User: The target is a thioesterase from Gammaproteobacteria.

Target sequence: MDALGHLNNVVYYRYAETARIHYLEKLGMFNKQSFLVLAQASCKYILPVVYPETLQIGVRCKKIGTTSIVFEYLFYSQQQQKTVATAQAVVVNLDKETNKSKPWSEQQRQDVFALEQTVNHIPEH

Starting nanobody, numbered sequentially: QVQLVETGGGLVQPGGSLRLSCTASGFTVGNRVMTWYRQAPGKQRELVAVILSRSGVQNYTDSVRGRFTISRDNTKNMVYLQMNSLKPEDTAVYYCNVFGRGSWGQGTQVTVSS

The predicted pose of the binder on its target:
Amino acid sequence: MDALGHLNNVVYYRYAETARIHYLEKLGMFNKQSFLVLAQASCKYILPVVYPETLQIGVRCKKIGTTSIVFEYLFYSQQQQKTVATAQAVVVNLDKETNKSKPWSEQQRQDVFALEQTVNHIPEH
Amino acid sequence: QVQLVETGGGLVQPGGSLRLSCTASGFTVGNRVMTWYRQAPGKQRELVAVILSRSGVQNYTDSVRGRFTISRDNTKNMVYLQMNSLKPEDTAVYYCNVFGRGSWGQGTQVTVSS
């Protein structure tokens, strides 16, 4: 908790990172030839969170571009029964050998669309 | 020529189990995102389960999560849907497909009735 008794803002970014890693692991996107770089992250704080509260974190693909994915996060408080924060992050696919951006394969793209369709969501693309 | 043949449907009581099979030819199931869909009378075809091409990770819609299991056998080039704790709401024609493909087989009827 910060000096005002609220959940520290940095902790939201850590929660988002954990959720993003699990999502990317589900897609099998960690491999020897690719390096995924966090290019941008932001968080919008809607309601204060105080101890003790339980947060549920949802993550989904908002947009899949040629070499990037925009992740969208929702933080839901069980105690308040409300969304208390939202966040976004941009991840870029880099080739480890050239250090240049690298297109997602068609298989990677299809895996993203298939995963998202189980919750009736179609990423921008 | 891609072909997918669904079998294993039938009549079952609520709470029962059924295993659907999908025999694929013309491609290798292990290299594609494979899906099960279902269509109840008067309703649109809806996704039920996916198995991802690269990781082999399965995912499900909420209505079947915890009750249905998608799997594949690359040696036999087959995809399965194990359905447990069946409910009358699961009554539908079930279809196997490659994700994103617009052509459908005949499907297999599952009827859950007292």
């Amino acid at each position: 908790m910060d000096a005002l008794g609220h959940l520290n803002n940095v902790v939201y970014y850590r929660y988002a990172e954990t959720a993003r890693i699990h999502y990317l692991e589900k897609l099998g996107m960690f491999n020897k030839q690719s390096f995924l770089v966090l290019a941008q992250a932001s968080c919008k704080y809607i309601l204060p969170v105080v101890y003790p509260e339980t947060l549920q974190i949802g993550v989904r693909c908002k947009k899949i571009g040629t070499t990037s994915i925009v992740f969208e996060y929702l933080f839901y408080s069980q105690q308040q029964q409300k969304t208390v924060a939202t966040a976004q992050a941009v991840v870029v696919n880099l080739d480890k050998e050239t250090n240049k951006s690298k297109p997602w394969s068609e298989q990677q793209r299809q895996d993203v669309f298939a995963l998202e369709q189980t919750v009736n969501h179609i990423p921008e693309h | 020529q891609v072909q997918l043949v669904e079998t294993g449907g039938g009549l079952v009581q609520p709470g029962g189990s059924l295993r659907l099979s999908c025999t694929a030819s013309g491609f290798t199931v292990g290299n594609r995102v494979m899906t099960w869909y279902r269509q109840a009378p008067g309703k649109q075809r809806e996704l039920v389960a996916v198995i991802l091409s690269r990781s082999g990770v399965q995912n499900y819609t909420d209505s079947v999560r915890g009750r249905f299991t998608i799997s594949r056998d690359n040696t036999k080039n087959m995809v399965y849907l194990q359905m447990n704790s069946l409910k009358p709401e699961d009554t539908a024609v079930y279809y196997c497909n490659v994700f994103g493909r617009g052509s459908w087989g005949q499907g297999t009827q599952v009827t859950v009735s007292s």

Model: Every structure and binding outcome here is computed, not measured.

User: The first candidate has leucine in place of the nanobody's Val57 and isoleucine in place of its Phe99. What happens?

Model: Val57, in CDR2, touches the target's Lys26, while Phe99, in CDR3, rests on its Phe113, Ala114 and Gln117. The pair ranks far worse than the starting design, our baseline. No reliable pose emerges, and neither mutation can be singled out.

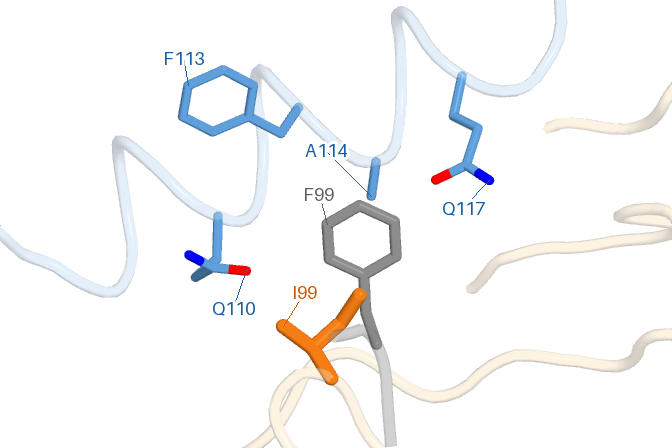
Isoleucine (orange) in place of Phe99 (gray), overlaid on the baseline pose near target Gln110, Phe113, Ala114 and Gln117 (blue). Only one of the repeated predictions is pictured each time, with dashes for its possible hydrogen bonds; only those that persist from model to model count as bonds in the text.

User: What about tryptophan in place of Val50 and histidine in place of Leu52?

Model: These CDR2 residues contact the target's Thr118 and Asp111, respectively. The candidate underperforms badly in silico, with no dependable placement. Crowding by the larger rings is one possible cause.

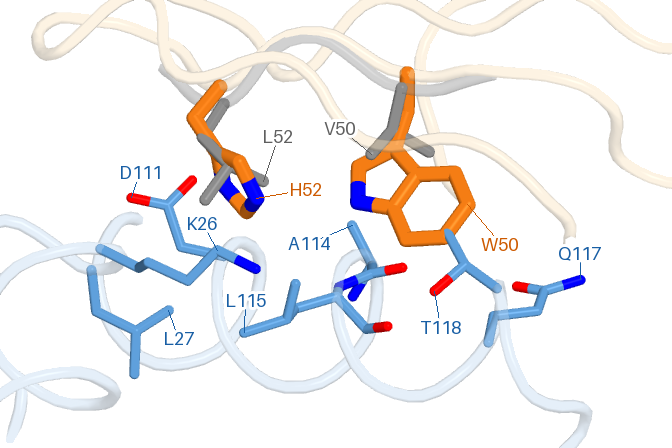
Trp50 and His52 overlaid on the baseline pose near target Lys26, Asp111 and Thr118.

User: And threonine in place of Val33, with alanine in place of Val57?

Model: Val33, in CDR1, lies against the target's Gln110 and Asp111, and Val57 against its Lys26. This candidate is predicted to bind more tightly and becomes the baseline. Thr33 hydrogen-bonds to Gln107 and Asp111, while Ala57 still reaches Lys26. A hydroxyl plausibly suits those polar neighbors better than a methyl, though either mutation could supply the gain.

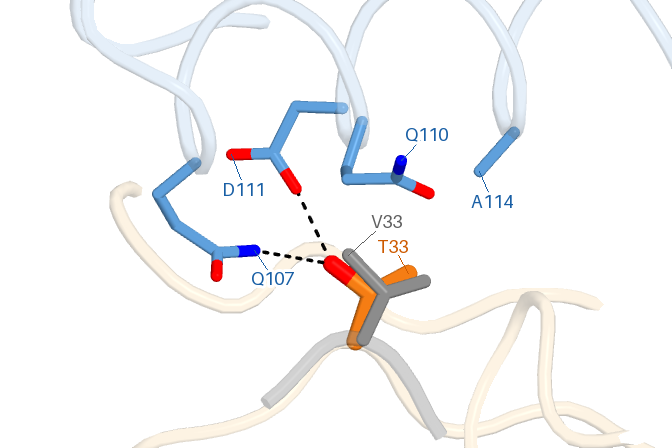
Threonine in place of Val33, near target Gln107 and Asp111.

User: How does tyrosine in place of Phe99 fare?

Model: The phenylalanine now covers the target's Gln110, Phe113, Ala114 and Gln117. The ranking is about level, so the baseline stays. Tyrosine keeps similar packing and hydrogen-bonds to Gln117, which may merely replace that glutamine's bond to water.

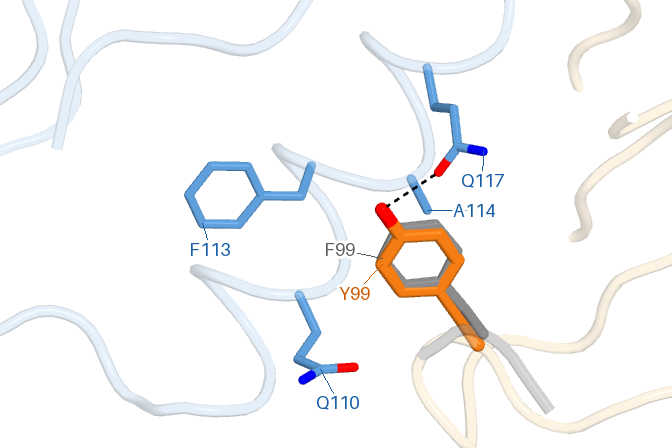
Tyrosine in place of Phe99, near target Phe113 and Gln117.

User: What does arginine in place of Gly100 do?

Model: This CDR3 glycine has no consistent contact with the target. Arginine comes out ahead in the prediction and is kept. It lies against the target's Phe113, so its long side chain probably helps by covering aromatic surface that glycine cannot reach.

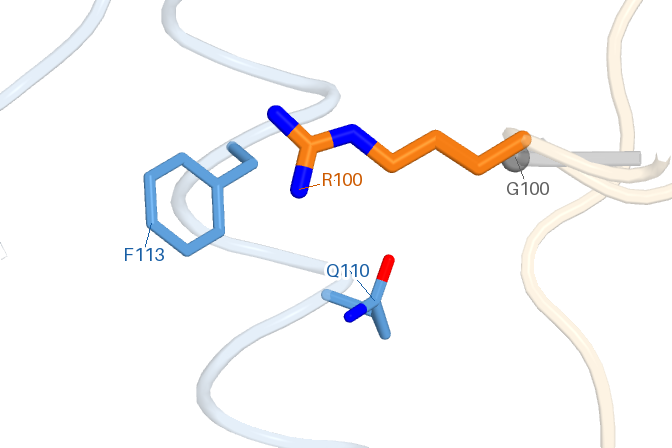
Arginine in place of Gly100, near target Gln110 and Phe113.

User: And leucine in place of Arg54?

Model: Arg54, in CDR2, touches the target's Gln108 and bonds through its backbone to Asp111. Leucine makes a better predicted binder and joins the baseline. It retains those contacts and adds packing on Gln107, while the nanobody's Gln58 gains a backbone hydrogen bond to the target's Lys26. A compact, nonpolar side chain may settle more easily against the glutamines.

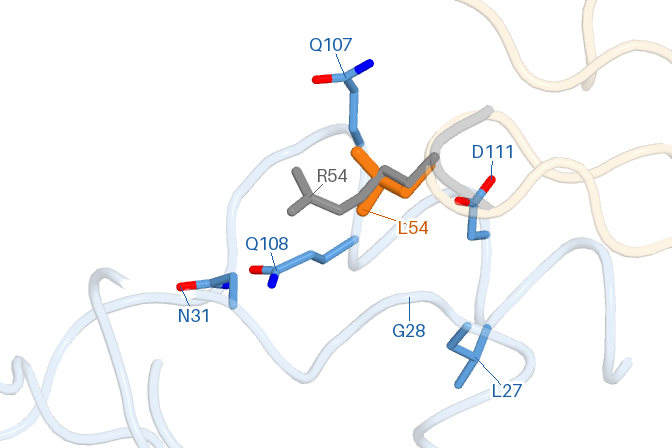
Leucine in place of Arg54, near target Gln107, Gln108 and Asp111.

User: What about lysine in place of Leu52?

Model: Leu52 nestles among the target's Lys26, Leu27 and Asp111. Lysine ranks far worse and yields no credible pose. Although Asp111 offers an opposite charge, this spot probably needs nonpolar packing, and Lys26 could repel the newcomer.

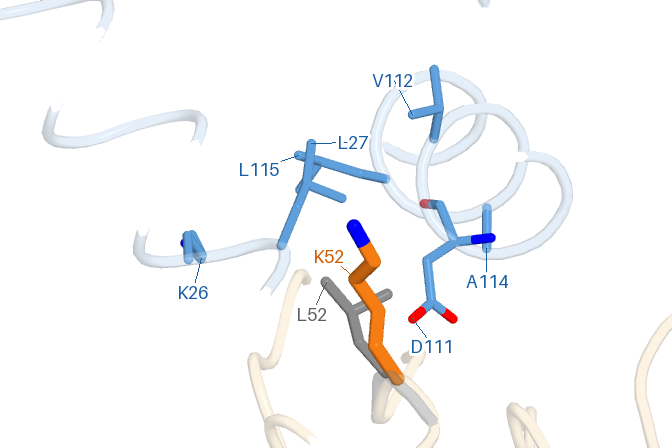
Lys52 overlaid on the baseline pose near target Lys26, Leu27 and Asp111.

User: And lysine in place of Asn59?

Model: Asn59, in CDR2, hydrogen-bonds to the target's Lys26 and Thr118 and touches Leu115 and Thr118. Predicted binding is weaker. Lysine contacts the same residues without the hydrogen bonds, and the nanobody's Gln58 loses its bond to Lys26. That likely reflects chemistry: an amide can both donate and accept hydrogen bonds, whereas lysine's charged tip only donates.

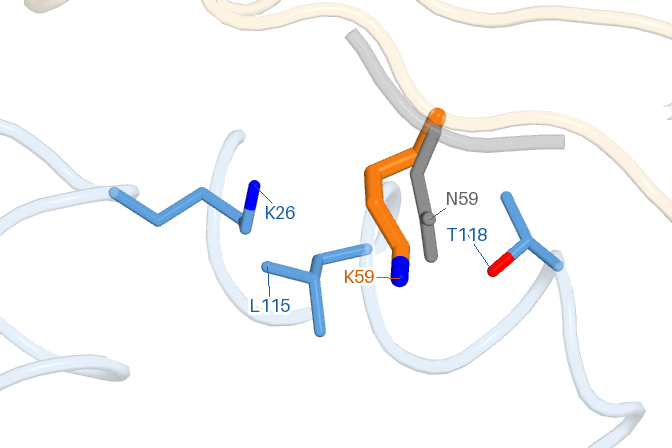
Lysine in place of Asn59, near target Lys26, Leu115 and Thr118.

User: How about isoleucine in place of Val50?

Model: Val50 sits against the target's Ala114 and Thr118. The candidate comes out behind in the prediction. Isoleucine keeps both contacts and also reaches Leu115, so the contacts don't explain the loss. The space may simply fit valine better.

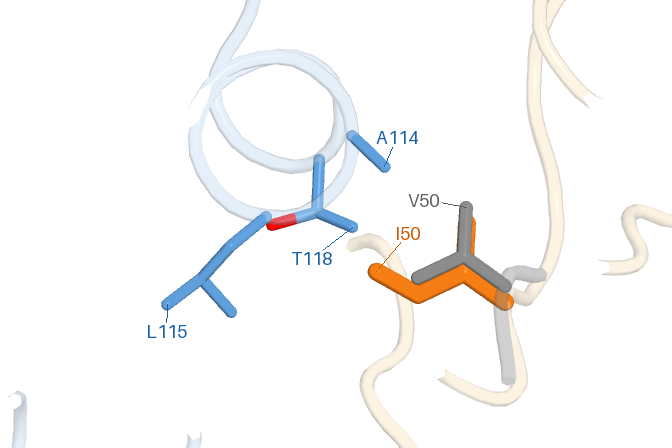
Isoleucine in place of Val50, near target Ala114, Leu115 and Thr118.

User: What if glutamine in place of Ala57 accompanies lysine in place of Asn59?

Model: Ala57 touches the target's Lys26, and Asn59 bonds to Lys26 and Thr118. Together they underperform in silico. Gln57 still meets Lys26, but Lys59 loses the hydrogen bonds and brings a like charge near it. The nanobody's Val50, Leu52 and Gln58 also lose contact with Thr118, Leu27 and Lys26, respectively. Lys59 already hurts alone, so glutamine's role is unclear.

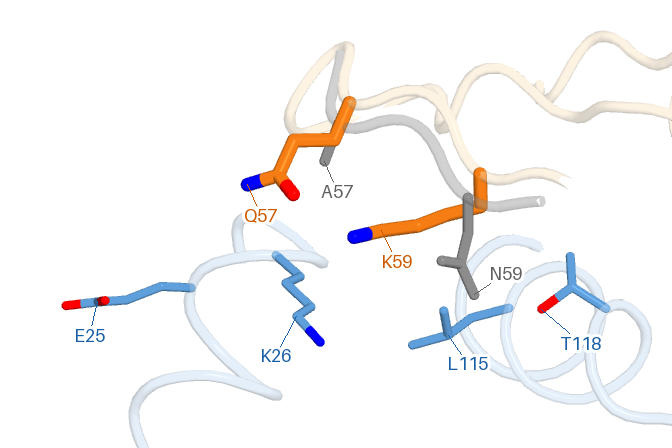
Gln57 and Lys59 near target Lys26, Leu115 and Thr118.

User: And isoleucine in place of Ser53, with tyrosine in place of Asn59?

Model: Ser53, in CDR2, holds the target's Asp111 through both backbone and side chain, while Asn59 bridges Lys26 and Thr118. The result is a much poorer predicted binder, with no trustworthy pose. Both mutations remove small hydrogen-bonding side chains, and either could be responsible.

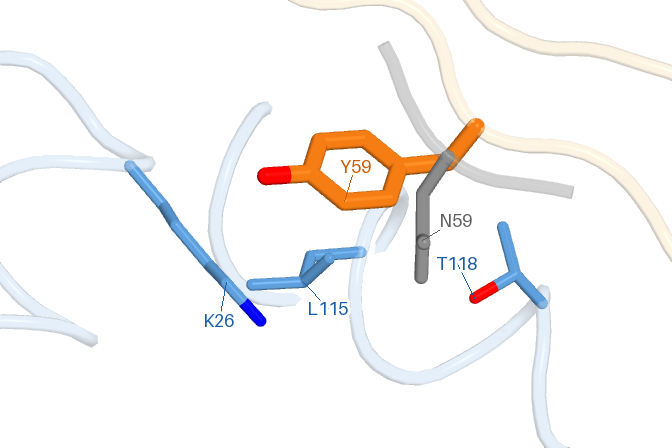
Tyrosine in place of Asn59, near target Lys26, Leu115 and Thr118.

User: What about arginine in place of Val50 and methionine in place of Phe99?

Model: Both original residues touch the target's Ala114, with Val50 also on Thr118 and Phe99 on Gln110, Phe113 and Gln117. This ranks far worse, and the pose is unresolved. A long, charged residue may fit poorly in valine's space, but methionine's share is unknown.

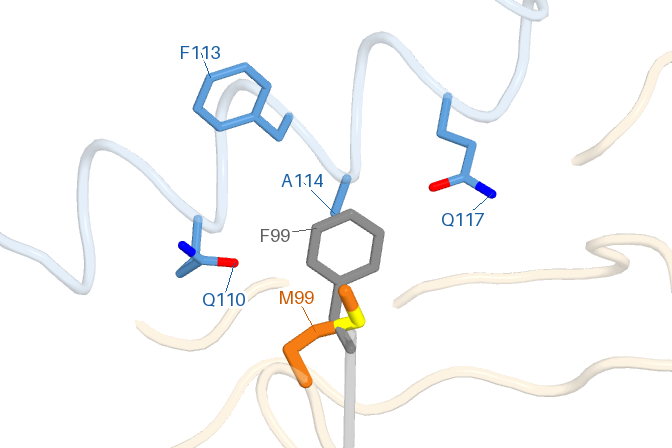
Met99 overlaid on the baseline pose near target Gln110, Phe113, Ala114 and Gln117.

User: And leucine in place of Val50, with histidine in place of Phe99?

Model: Again, valine meets the target's Ala114 and Thr118, and phenylalanine spans Gln110 to Gln117. The candidate is predicted to bind far more weakly. Leu50 keeps valine's contacts, while His99 loses Gln110 but hydrogen-bonds to Gln117. The nanobody's Ser53 gains a bond to the target's Gln107, while its Gln58 and framework Thr61 let go of Lys26 and Thr118. These scattered changes suggest a shifted fit.

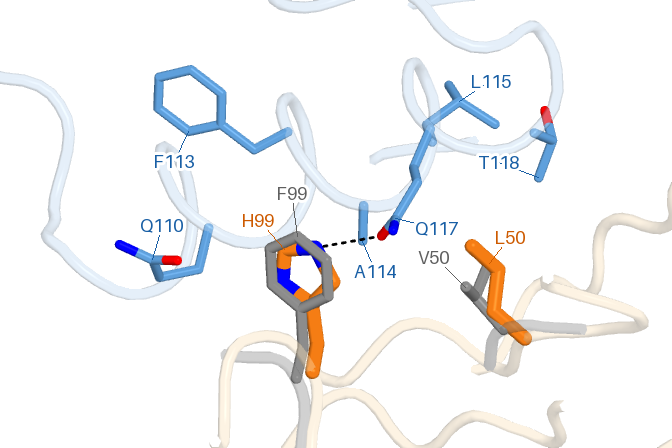
Leu50 and His99 near target Phe113, Ala114, Gln117 and Thr118.

User: How about proline in place of Ser53 and leucine in place of Phe99?

Model: Ser53 bonds to the target's Asp111, and Phe99 covers the patch around Phe113. The pair falls far behind in the prediction, without a convincing pose. Proline lacks both a hydroxyl and a backbone NH, which could break the hold on Asp111, though leucine may contribute too.

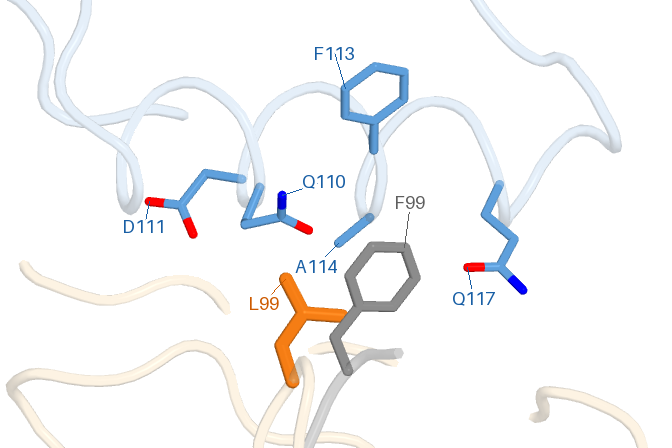
Leucine in place of Phe99, near target Gln110, Phe113, Ala114 and Gln117.

User: What does histidine in place of Phe99 do alone?

Model: Phe99 contacts the target's Gln110, Phe113, Ala114 and Gln117. Histidine ranks worse. It keeps only Phe113 and Ala114, so the smaller, more polar ring may cover this patch less well. The drop is milder than with Leu50 alongside, suggesting that leucine adds harm there.

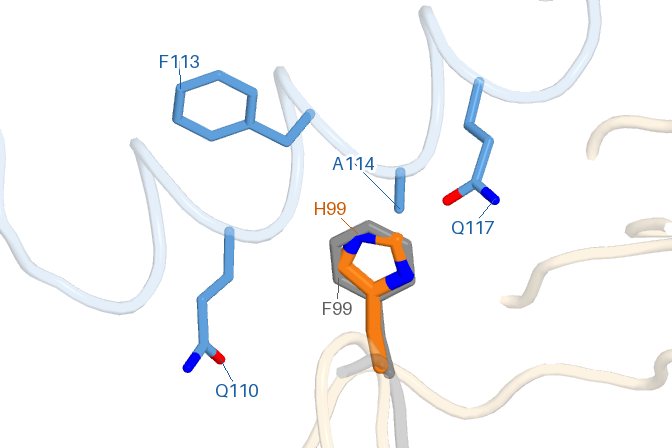
Histidine in place of Phe99, near target Phe113 and Ala114.

User: And isoleucine in place of Leu54, with lysine in place of Phe99?

Model: Leu54 touches the target's Gln107 and Gln108 and bonds through its backbone to Asp111, while Phe99 lies on the Phe113 patch. Predicted binding is essentially unchanged, so the baseline stands. Ile54 keeps leucine's contacts and adds Gly28, but Lys99 only grazes Gln110. The nanobody's Tyr37 gains contact with Gln117, while its Val50 and Arg100 lose Thr118 and Phe113. The contacts don't explain the tie. Isoleucine might offset a loss, or the ring may be dispensable in this combination.

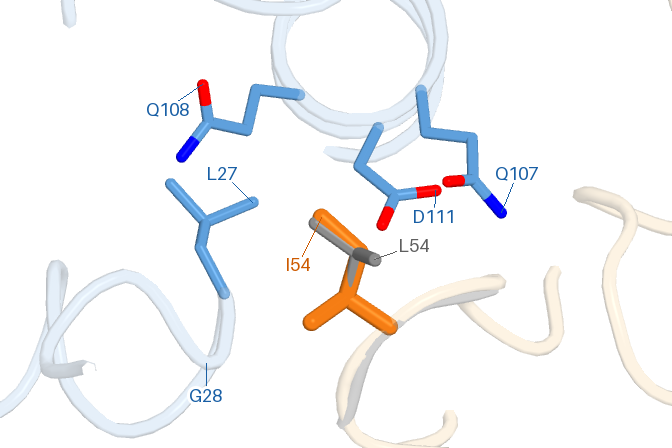
Isoleucine in place of Leu54, near target Gly28, Gln107, Gln108 and Asp111.

User: Which design is best overall, and what does this target want?

Model: The best carries Thr33, Leu54, Ala57 and Arg100. It ranks far better than the start, with a moderately confident predicted interface.

Final sequence: QVQLVETGGGLVQPGGSLRLSCTASGFTVGNRTMTWYRQAPGKQRELVAVILSLSGAQNYTDSVRGRFTISRDNTKNMVYLQMNSLKPEDTAVYYCNVFRRGSWGQGTQVTVSS

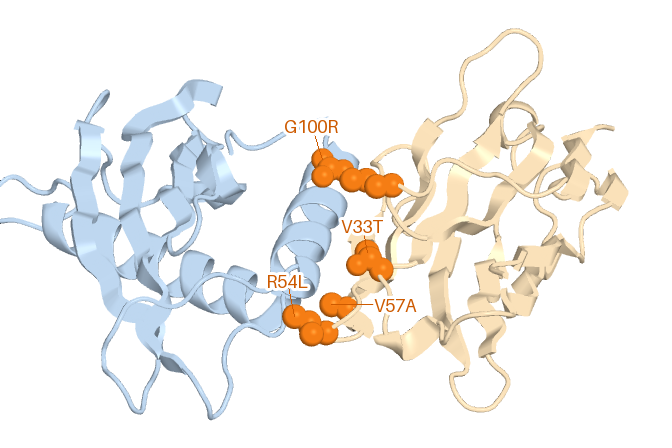
The final complex, with the target pale blue, the nanobody pale orange and the mutated side chains as orange spheres.

The predictions favor a binder that lies along the target's helix from Gln107 to Thr118 and reaches Lys26 and Leu27, mostly through CDR2. They favor small hydrogen-bonding side chains in the nanobody: Thr33 and Ser53 at Asp111, and Asn59 between Lys26 and Thr118. Beside these belong modest nonpolar residues: valine at 50, leucine at 52 and 54, and alanine at 57, although Ala57 and Thr33 are only assessed together. Near the target's Phe113, they favor arginine at 100 and phenylalanine or tyrosine at 99, though a ring may not be essential.

They disfavor anything larger than valine at 50, lysine at 52 or 59 near the target's Lys26, and histidine at 99. Replacing Ser53 also looks risky, though that evidence comes only from paired mutations.